# Tuning a nanobody against an ABM domain-containing protein

The surface this nanobody covers on its target, an ABM domain-containing protein from Pseudomonadota, is largely helical. It mixes hydrophobic side chains with glutamines and charged residues.

Target sequence: MTLKLIAEDFIQPEHLNAVLPLYQELVEKTRSESGCIAYDLYHDHKQKGHFVFIEEWMSREALDLHVQSEHFQRLVPLIDQYQIQAGRFTHLHRFEVLLSNKE

Starting nanobody: QVQLVESGGGMVQPGGSLRLSCAASGFTFSERPMSWVRRAPGKGPEWVSTIGTSGGSTNYADSVKGRFTISRDNAKNTLYLQMNSLKPEDTALYYCAALEAYSFIFHWGQGTQVTVSS

Predicted structure:
Amino acid sequence: MTLKLIAEDFIQPEHLNAVLPLYQELVEKTRSESGCIAYDLYHDHKQKGHFVFIEEWMSREALDLHVQSEHFQRLVPLIDQYQIQAGRFTHLHRFEVLLSNKE
Amino acid sequence: QVQLVESGGGMVQPGGSLRLSCAASGFTFSERPMSWVRRAPGKGPEWVSTIGTSGGSTNYADSVKGRFTISRDNAKNTLYLQMNSLKPEDTALYYCAALEAYSFIFHWGQGTQVTVSS
């Protein structure tokens, strides 16, 4: 039912100061979307500029609304201008849960 | 393959006007929101404006509100930016952008230069 996603960005390390505020606003506004269950951003401590989003959405419709939102349409192209290479996007709903700590 | 080609840039005096165009091919243009982003000399990218698929939903950066108008012609697969009351601060390379929604990959043109100087 819910969609779980992993998104990875590869940002030019010399531009982190410019990108971090964009990420901060993106995360804050995305978490306010009614269809957003989780939207967490991590920075790889062993690879500067490698960022991972761990996301959970109530439905495909919720994710579609996110992509059409003002904050996505404004902020994500700016972040994209700083990428070294294309990001990576993994849909976890393609995988069955094997082991889980959830009830 | 996706192509975005900007045109319509040039040199103008302060207070002048220009209309930028972005010709799109290789995707279903009418199904994608479109954006303008600019890069001024010595500065990072700055979002200018975004337009929704039908053309009714528009948003602008505060620095251009009231002076710039984004529009689209879905029959011609063309995005426009009407720029009025131009200022030296508007000098930049202007790019159009499209998002491929389900892959989150942005497509960019090469940009068109706008120079505003007296």
């Amino acid at each position: 039912m819910t969609l779980k996603l992993i998104a990875e960005d590869f940002i030019q390390p010399e531009h982190l100061n410019a990108v971090l505020p964009l990420y901060q606003e993106l995360v804050e506004k995305t978490r306010s979307e009614s269809g957003c269950i989780a939207y967490d951003l991590y920075h790889d401590h062993k690879q500067k500029g490698h960022f991972v989003f761990i996301e959970e959405w109530m439905s495909r419709e919720a994710l579609d609304l996110h992509v059409q939102s003002e904050h996505f349409q404004r902020l994500v192209p700016l972040i994209d201008q700083y990428q070294i290479q294309a990001g990576r996007f993994t849909h976890l709903h393609r995988f069955e849960v094997l082991l889980s700590n959830k009830e | 393959q996706v192509q975005l080609v900007e045109s319509g840039g040039g040199m103008v005096q302060p207070g002048g006007s220009l209309r930028l165009s972005c010709a799109a091919s290789g995707f279903t243009f009418s199904e994608r929101p479109m954006s303008w982003v600019r890069r001024a000399p010595g500065k990072g990218p700055e979002w200018v404006s975004t337009i929704g698929t039908s053309g009714g939903s528009t948003n602008y950066a505060d620095s251009v509100k009231g002076r710039f108008t984004i529009s689209r012609d879905n029959a011609k697969n063309t995005l426009y930016l009407q720029m009025n009351s131009l200022k030296p601060e508007d000098t930049a390379l202007y790019y159009c952008a499209a998002l491929e929604a389900y892959s989150f990959i942005f497509h960019w043109g090469q940009g068109t230069q706008v120079t505003v100087s007296s």

Numbering is sequential along each chain, with no antibody scheme. At the start, the binder's framework residues Arg39, Pro45, Trp47 and Trp108 meet the target between Arg74 and Tyr82, while Pro33 in CDR1 and Thr50 in CDR2 rest on target Gln73. CDR3 adds Leu99, Phe104 and Phe106.

All structures and outcomes here are computed by a prediction model, with nothing measured in an assay. Each variant is built on the current lead, initially the starting nanobody.

Variant 1. A101S and F104L both alter CDR3. Ala101 has no steady partner, while Phe104 packs against target Val67 and Phe89. For this variant, predicted affinity declines sharply, and the model cannot place the binder reliably. Losing the aromatic ring is a plausible cause, though the serine may contribute.

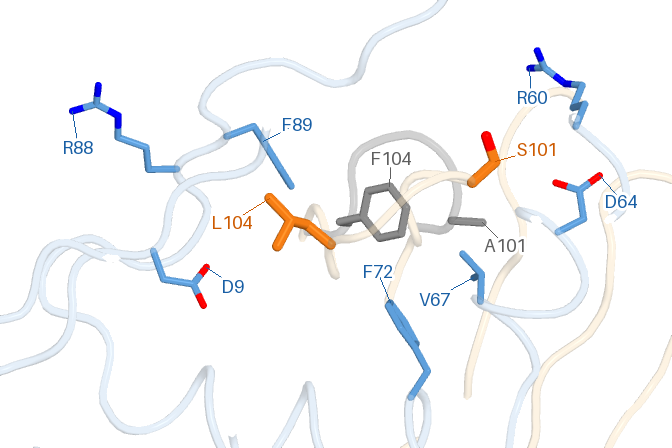
F104L and A101S near target Val67, Phe72 and Phe89, with old side chains gray, new ones orange and target residues blue. Each close-up shows one of several predicted models, with close polar atoms joined by dashes; some don't hold up in repeat predictions, and the text doesn't count them.

Variant 2. S35K puts a lysine in CDR1, where Ser35 grazes target Gln73, and Y102L replaces a CDR3 tyrosine that brushes target Phe89 and His91. The binder bearing both is predicted to fall far short of the current lead. No dependable binding arrangement emerges, perhaps because a long, charged lysine fits poorly in the serine's place.

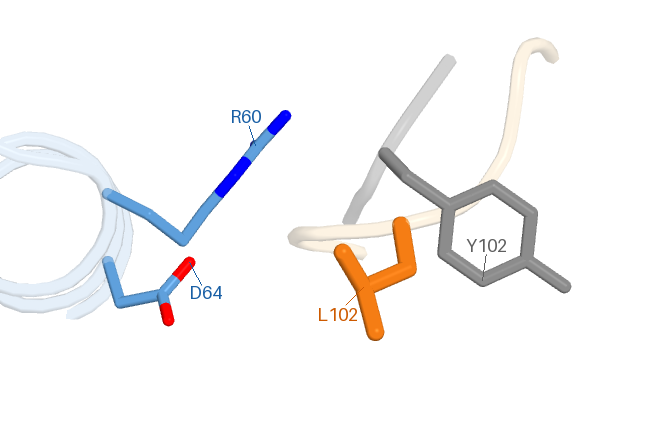
Y102L overlaid on the earlier design's pose, with target Arg60 and Asp64.

Variant 3. N59D changes a CDR2 asparagine lying just within reach of target Glu70, and F104I removes the ring that meets target Val67 and Phe89. Predicted affinity is much lower, and the binder's position becomes uncertain. Aspartate might repel Glu70, and isoleucine may be a poor stand-in for a flat ring.

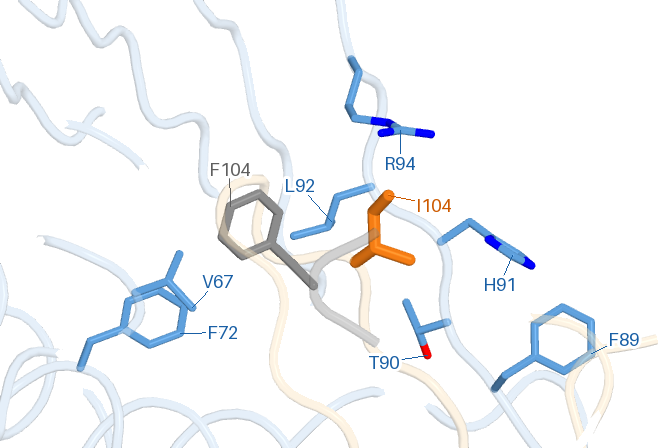
F104I with target Val67, Phe72, Phe89 and Leu92.

Variant 4. S54N alters a CDR2 residue with no lasting contact, while F104Y adds a hydroxyl to the ring beside target Val67 and Phe89. Modelled binding remains comparable, and the lead is unchanged. Asn54 finds no partner, but Tyr104 keeps both contacts and reaches target Phe72, suggesting that a similar ring can do the same job.

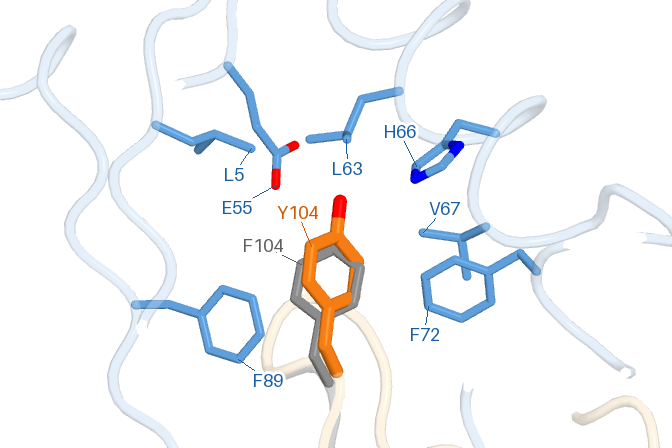
F104Y among target Leu63, Val67, Phe72 and Phe89.

Variant 5. P33R and T50R put arginines at the CDR1 and CDR2 positions that rest on target Gln73. Per the model, the pair probably lowers affinity greatly. There is no trustworthy complex to inspect, but two long, positive side chains could crowd this spot and repel each other.

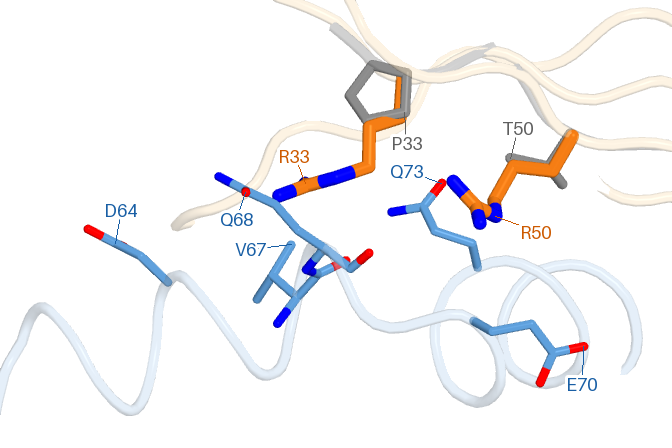
P33R and T50R overlaid on the earlier design's pose, near target Gln68, Glu70 and Gln73.

Variant 6. F104W enlarges the CDR3 ring next to target Val67 and Phe89, and F106I replaces the one lying across target Val76, Pro77 and Asp80. From what the model says, this likely diminishes binding severely, leaving no settled placement. Tryptophan may be too bulky, although its effect is not separated from the isoleucine's.

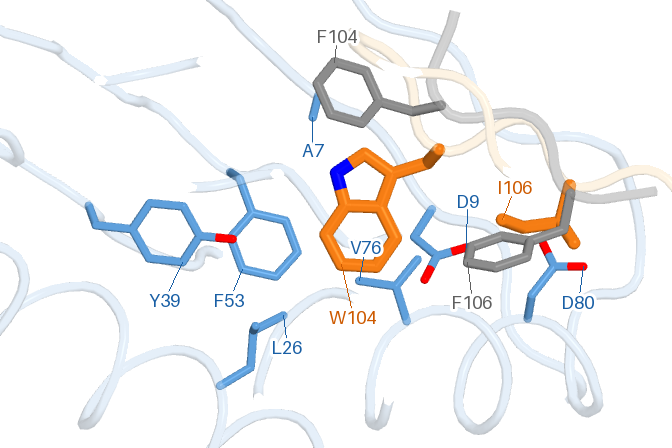
F104W and F106I with target Phe53, Val76 and Asp80.

Variant 7. S103T and I105R change two CDR3 residues that make no consistent target contact. For this variant, predicted affinity improves greatly, and it becomes the current lead. Thr103 grazes target Phe89, and Arg105 lightly meets target Asp9, Asp80, Gln83 and Gly87, while binder Pro33 leaves Gln73. A positive charge near two aspartates could explain the gain, but neither substitution is tested alone.

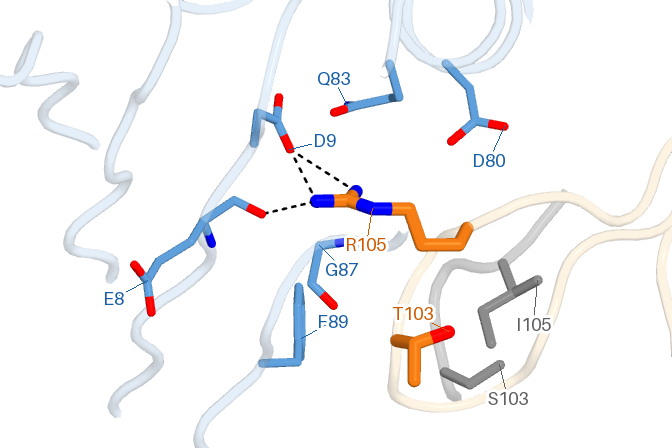
I105R and S103T with target Asp9, Asp80, Gln83 and Phe89.

Variant 8. T50H and N59T alter two CDR2 partners of target Gln73: in the current lead, Thr50 presses against it and Asn59 hydrogen-bonds to it. The binder bearing them underperforms the lead by a wide predicted margin. His50 both packs and hydrogen-bonds with Gln73, but Thr59 disengages and binder Phe106 loses target Asp80. The new bond apparently cannot offset those losses.

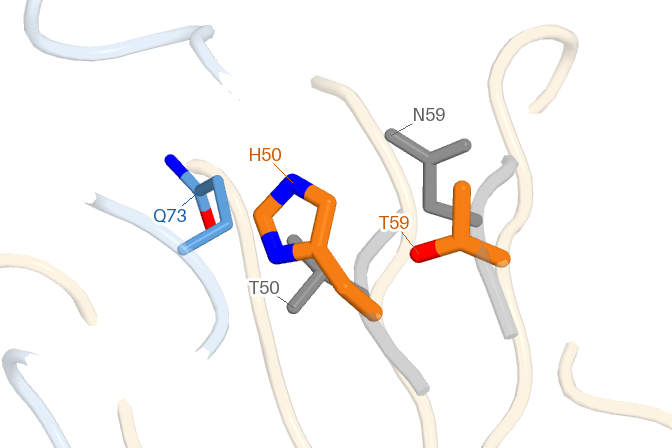
T50H and N59T beside target Gln73.

Variant 9. F104Y returns, paired with R105H. Phe104 now sits against target Leu63, Val67, Phe72 and Phe89, and Arg105 has only glancing contacts, including target Asp80. Computed affinity is lower than the lead's. Tyr104 trades Leu63 and Val67 for target Ala7, His66 and a hydrogen bond to Glu55. His105 hydrogen-bonds to target Asp80, Gln83 and the Gly87 backbone, while binder Phe106 loses Asp80. The lost hydrophobic packing and positive charge may outweigh these bonds.

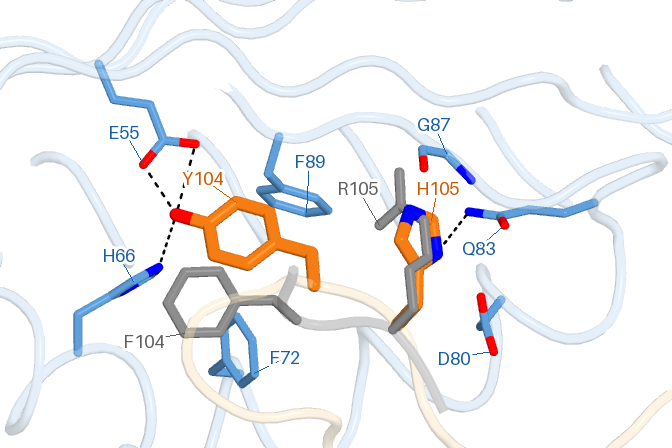
F104Y and R105H with target Glu55, His66, Asp80, Gln83 and Gly87.

Variant 10. G52L in CDR2 and A101Q in CDR3 enlarge two small residues, neither in steady contact with the target. Predicted binding improves, and both are carried into the new lead. Leu52 now lies against target Gln68, while Gln101 remains free. Covering more of the helix with leucine is the likeliest explanation, though an indirect effect of the glutamine is possible.

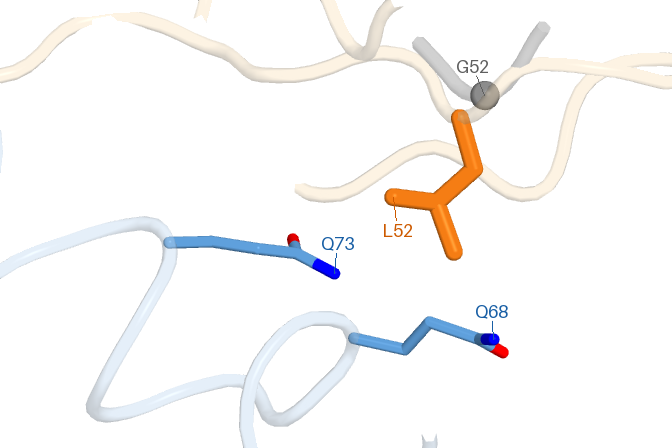
G52L with target Gln68 and Gln73.

Variant 11. L99F and Y102F put two phenylalanines in CDR3. Leu99 leans on target Phe72, and Tyr102 has no regular partner in this lead. Per the model, the pair probably leaves affinity about the same, and it is not kept. Phe99 retains Phe72 and adds target Val67, and Phe102 skims target Phe89. The extra contact brings no evident benefit.

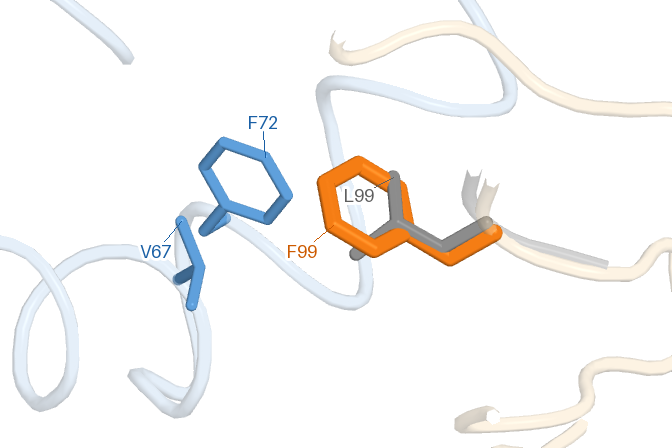
L99F with target Val67 and Phe72.

Variant 12. S35T adds a methyl to the CDR1 serine that grazes target Gln73, and F106I replaces the ring on target Val76, Pro77 and Asp80. The model suggests little effect on binding, so the lead stays. Ile106 holds Val76 and Asp80, Thr35 picks up Pro77, and binder Pro33 regains Gln73. These gains may balance the losses, which include a salt bridge that the lead's Arg105 now makes with target Asp80.

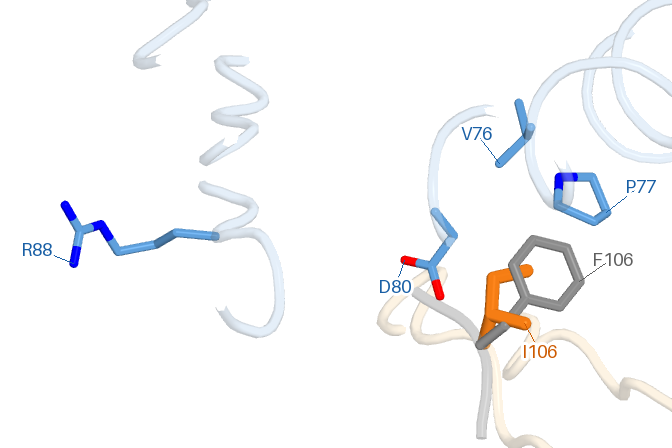
F106I with target Val76, Pro77 and Asp80.

Variant 13. S35R and F106S revisit those positions, putting a large cation near target Gln73 and a small polar residue where the ring covers target Val76, Pro77 and Asp80. For this variant, predicted affinity declines steeply, with no convincing bound structure. Serine probably cannot cover that patch as isoleucine can, and arginine may be too large for position 35.

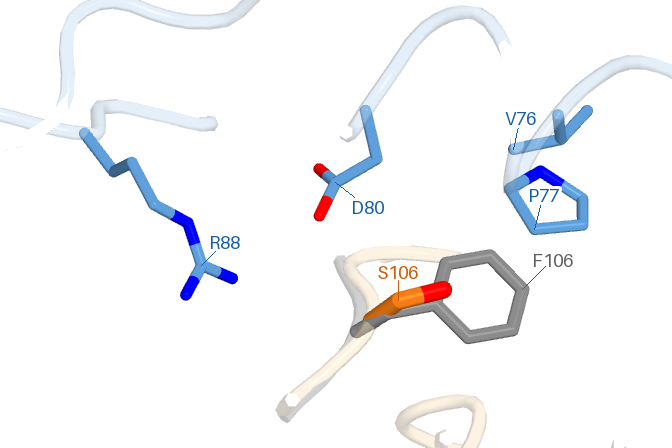
F106S overlaid on the earlier design's pose, with target Val76, Pro77 and Asp80.

Variant 14. F104W and F106R replace both CDR3 phenylalanines. In this lead the first contacts target Leu63, Val67 and Phe72, and the second Val76, Pro77 and Asp80. The resulting binder is predicted to perform far below the lead and cannot be positioned with confidence. Tryptophan's bulk is again suspect, and arginine may suit valine and proline poorly despite the nearby aspartate.

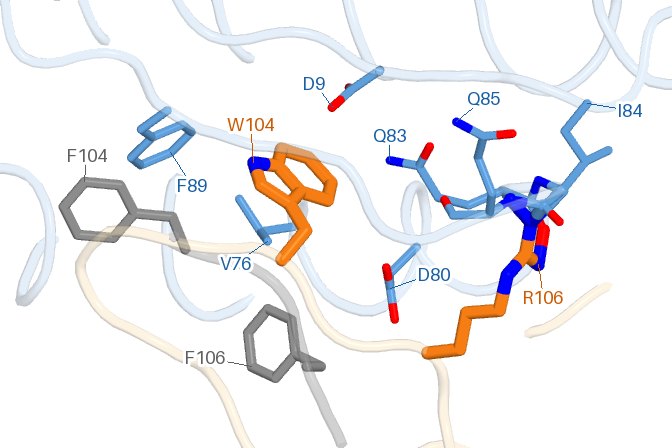
F104W and F106R with target Val76, Asp80 and Phe89.

Variant 15. L52N makes the leucine on target Gln68 polar. R105I removes the arginine that forms a salt bridge with target Asp80 and lies against Gln83 and Phe89. Expected affinity is far lower than the lead's. Asn52 has no stable contact, and Ile105 rests on target Ala86 instead. Giving up the CDR2 packing and the charge pair together probably accounts for the drop.

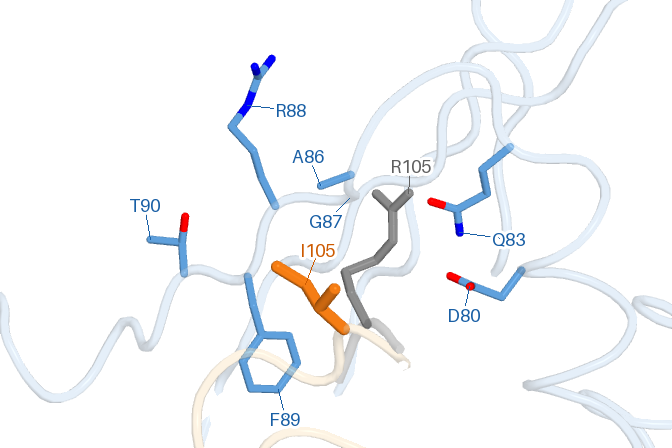
R105I with target Asp80, Gln83, Ala86 and Phe89.

Variant 16. R105F exchanges that same arginine, the partner of target Asp80, for a ring, and H107D changes a CDR3 residue with no steady contact. Modelled binding remains comparable, and neither substitution is adopted. Phe105 settles against target Gly87 and Arg88, while Asp107 stays unengaged. Aromatic packing may make up for the missing salt bridge.

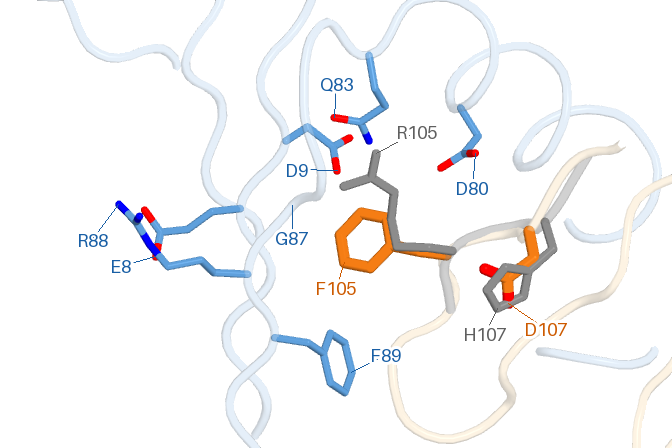
R105F and H107D with target Asp80, Gly87 and Arg88.

Variant 17. L99F and F106L swap side chains between the CDR3 position on target Phe72 and the one on target Val76, Pro77 and Asp80. Per the model, the swap probably lowers affinity. Both positions keep their partners, and Phe99 adds Pro77. However, binder Phe104 loses target Leu63 and Phe72, and Arg105 loses its salt bridge, so the cost may come from a shift in the loop.

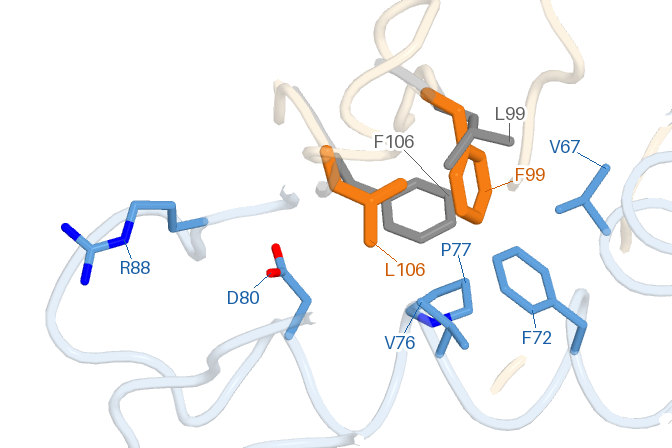
F106L and L99F with target Phe72, Val76, Pro77 and Asp80.

Variant 18. P33M in CDR1 and Y102E in CDR3 replace residues that have no persistent target contact in the current lead. From what the model says, the pair likely enhances binding, and it is kept. Met33 reaches target Phe72, and Glu102 brushes target Leu92 and Arg94. Methionine packing on the ring and a weak attraction to the arginine could both contribute.

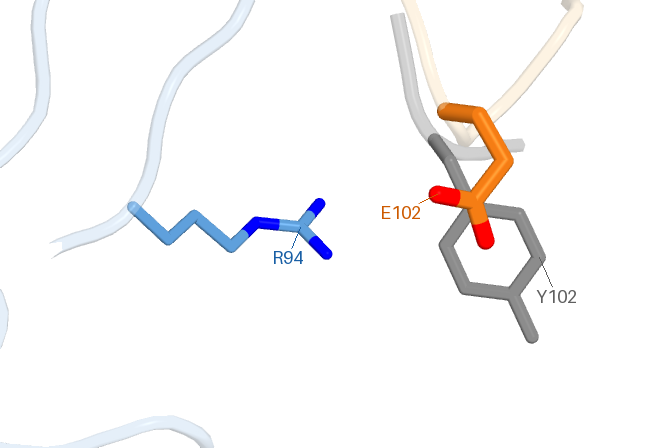
Y102E with target Arg94.

The best design overall is variant 18, which carries P33M, G52L, A101Q, Y102E, S103T and I105R. It is predicted to bind far better than the starting nanobody, and its interface is modelled with confidence.

Final sequence: QVQLVESGGGMVQPGGSLRLSCAASGFTFSERMMSWVRRAPGKGPEWVSTILTSGGSTNYADSVKGRFTISRDNAKNTLYLQMNSLKPEDTALYYCAALEQETFRFHWGQGTQVTVSS

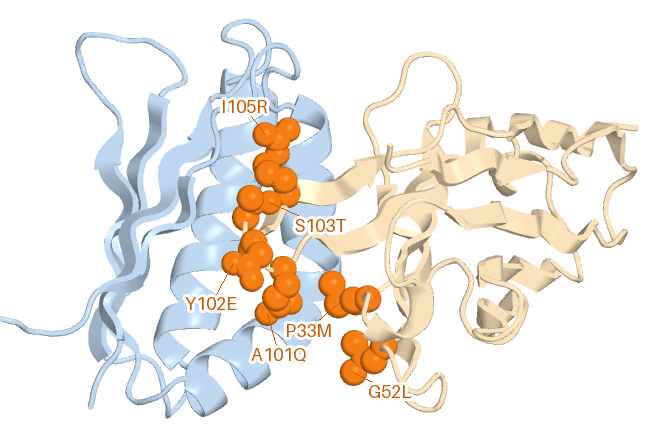
The final complex, with the target pale blue, the binder pale orange and side chains that differ from the start as orange spheres.

## What this target wants from a binder

The predictions favor a hydrophobic CDR3 against the target's helices. Binder Phe104 sits among target Leu63, Val67, Phe72 and Leu92, with binder Leu99 and Met33 also on Phe72. Tyrosine at 104 is tolerated in one of its two pairings, whereas every variant with leucine, isoleucine or tryptophan there fares far worse. At 106, phenylalanine is the safest cover for target Val76, Pro77 and Asp80, though isoleucine holds level alongside S35T.

Around this core, the predictions favor leucine at 52 against target Gln68 and arginine at 105, which ends with a salt bridge to target Asp80 and a hydrogen bond to Thr90. That charge appears replaceable, since R105F with H107D does about as well. Binder Thr50 and Asn59, near target Gln73, are worth keeping. Framework residues Arg39, Pro45, Trp47 and Trp108 cover the target from Gln73 to Tyr82, but they are never varied.

The predictions discourage long, positive side chains at binder positions 33, 35 and 50, and serine or arginine at 106. New hydrogen bonds do not guarantee a gain when existing packing is lost. Because the substitutions all come in pairs, each single-position preference remains an inference.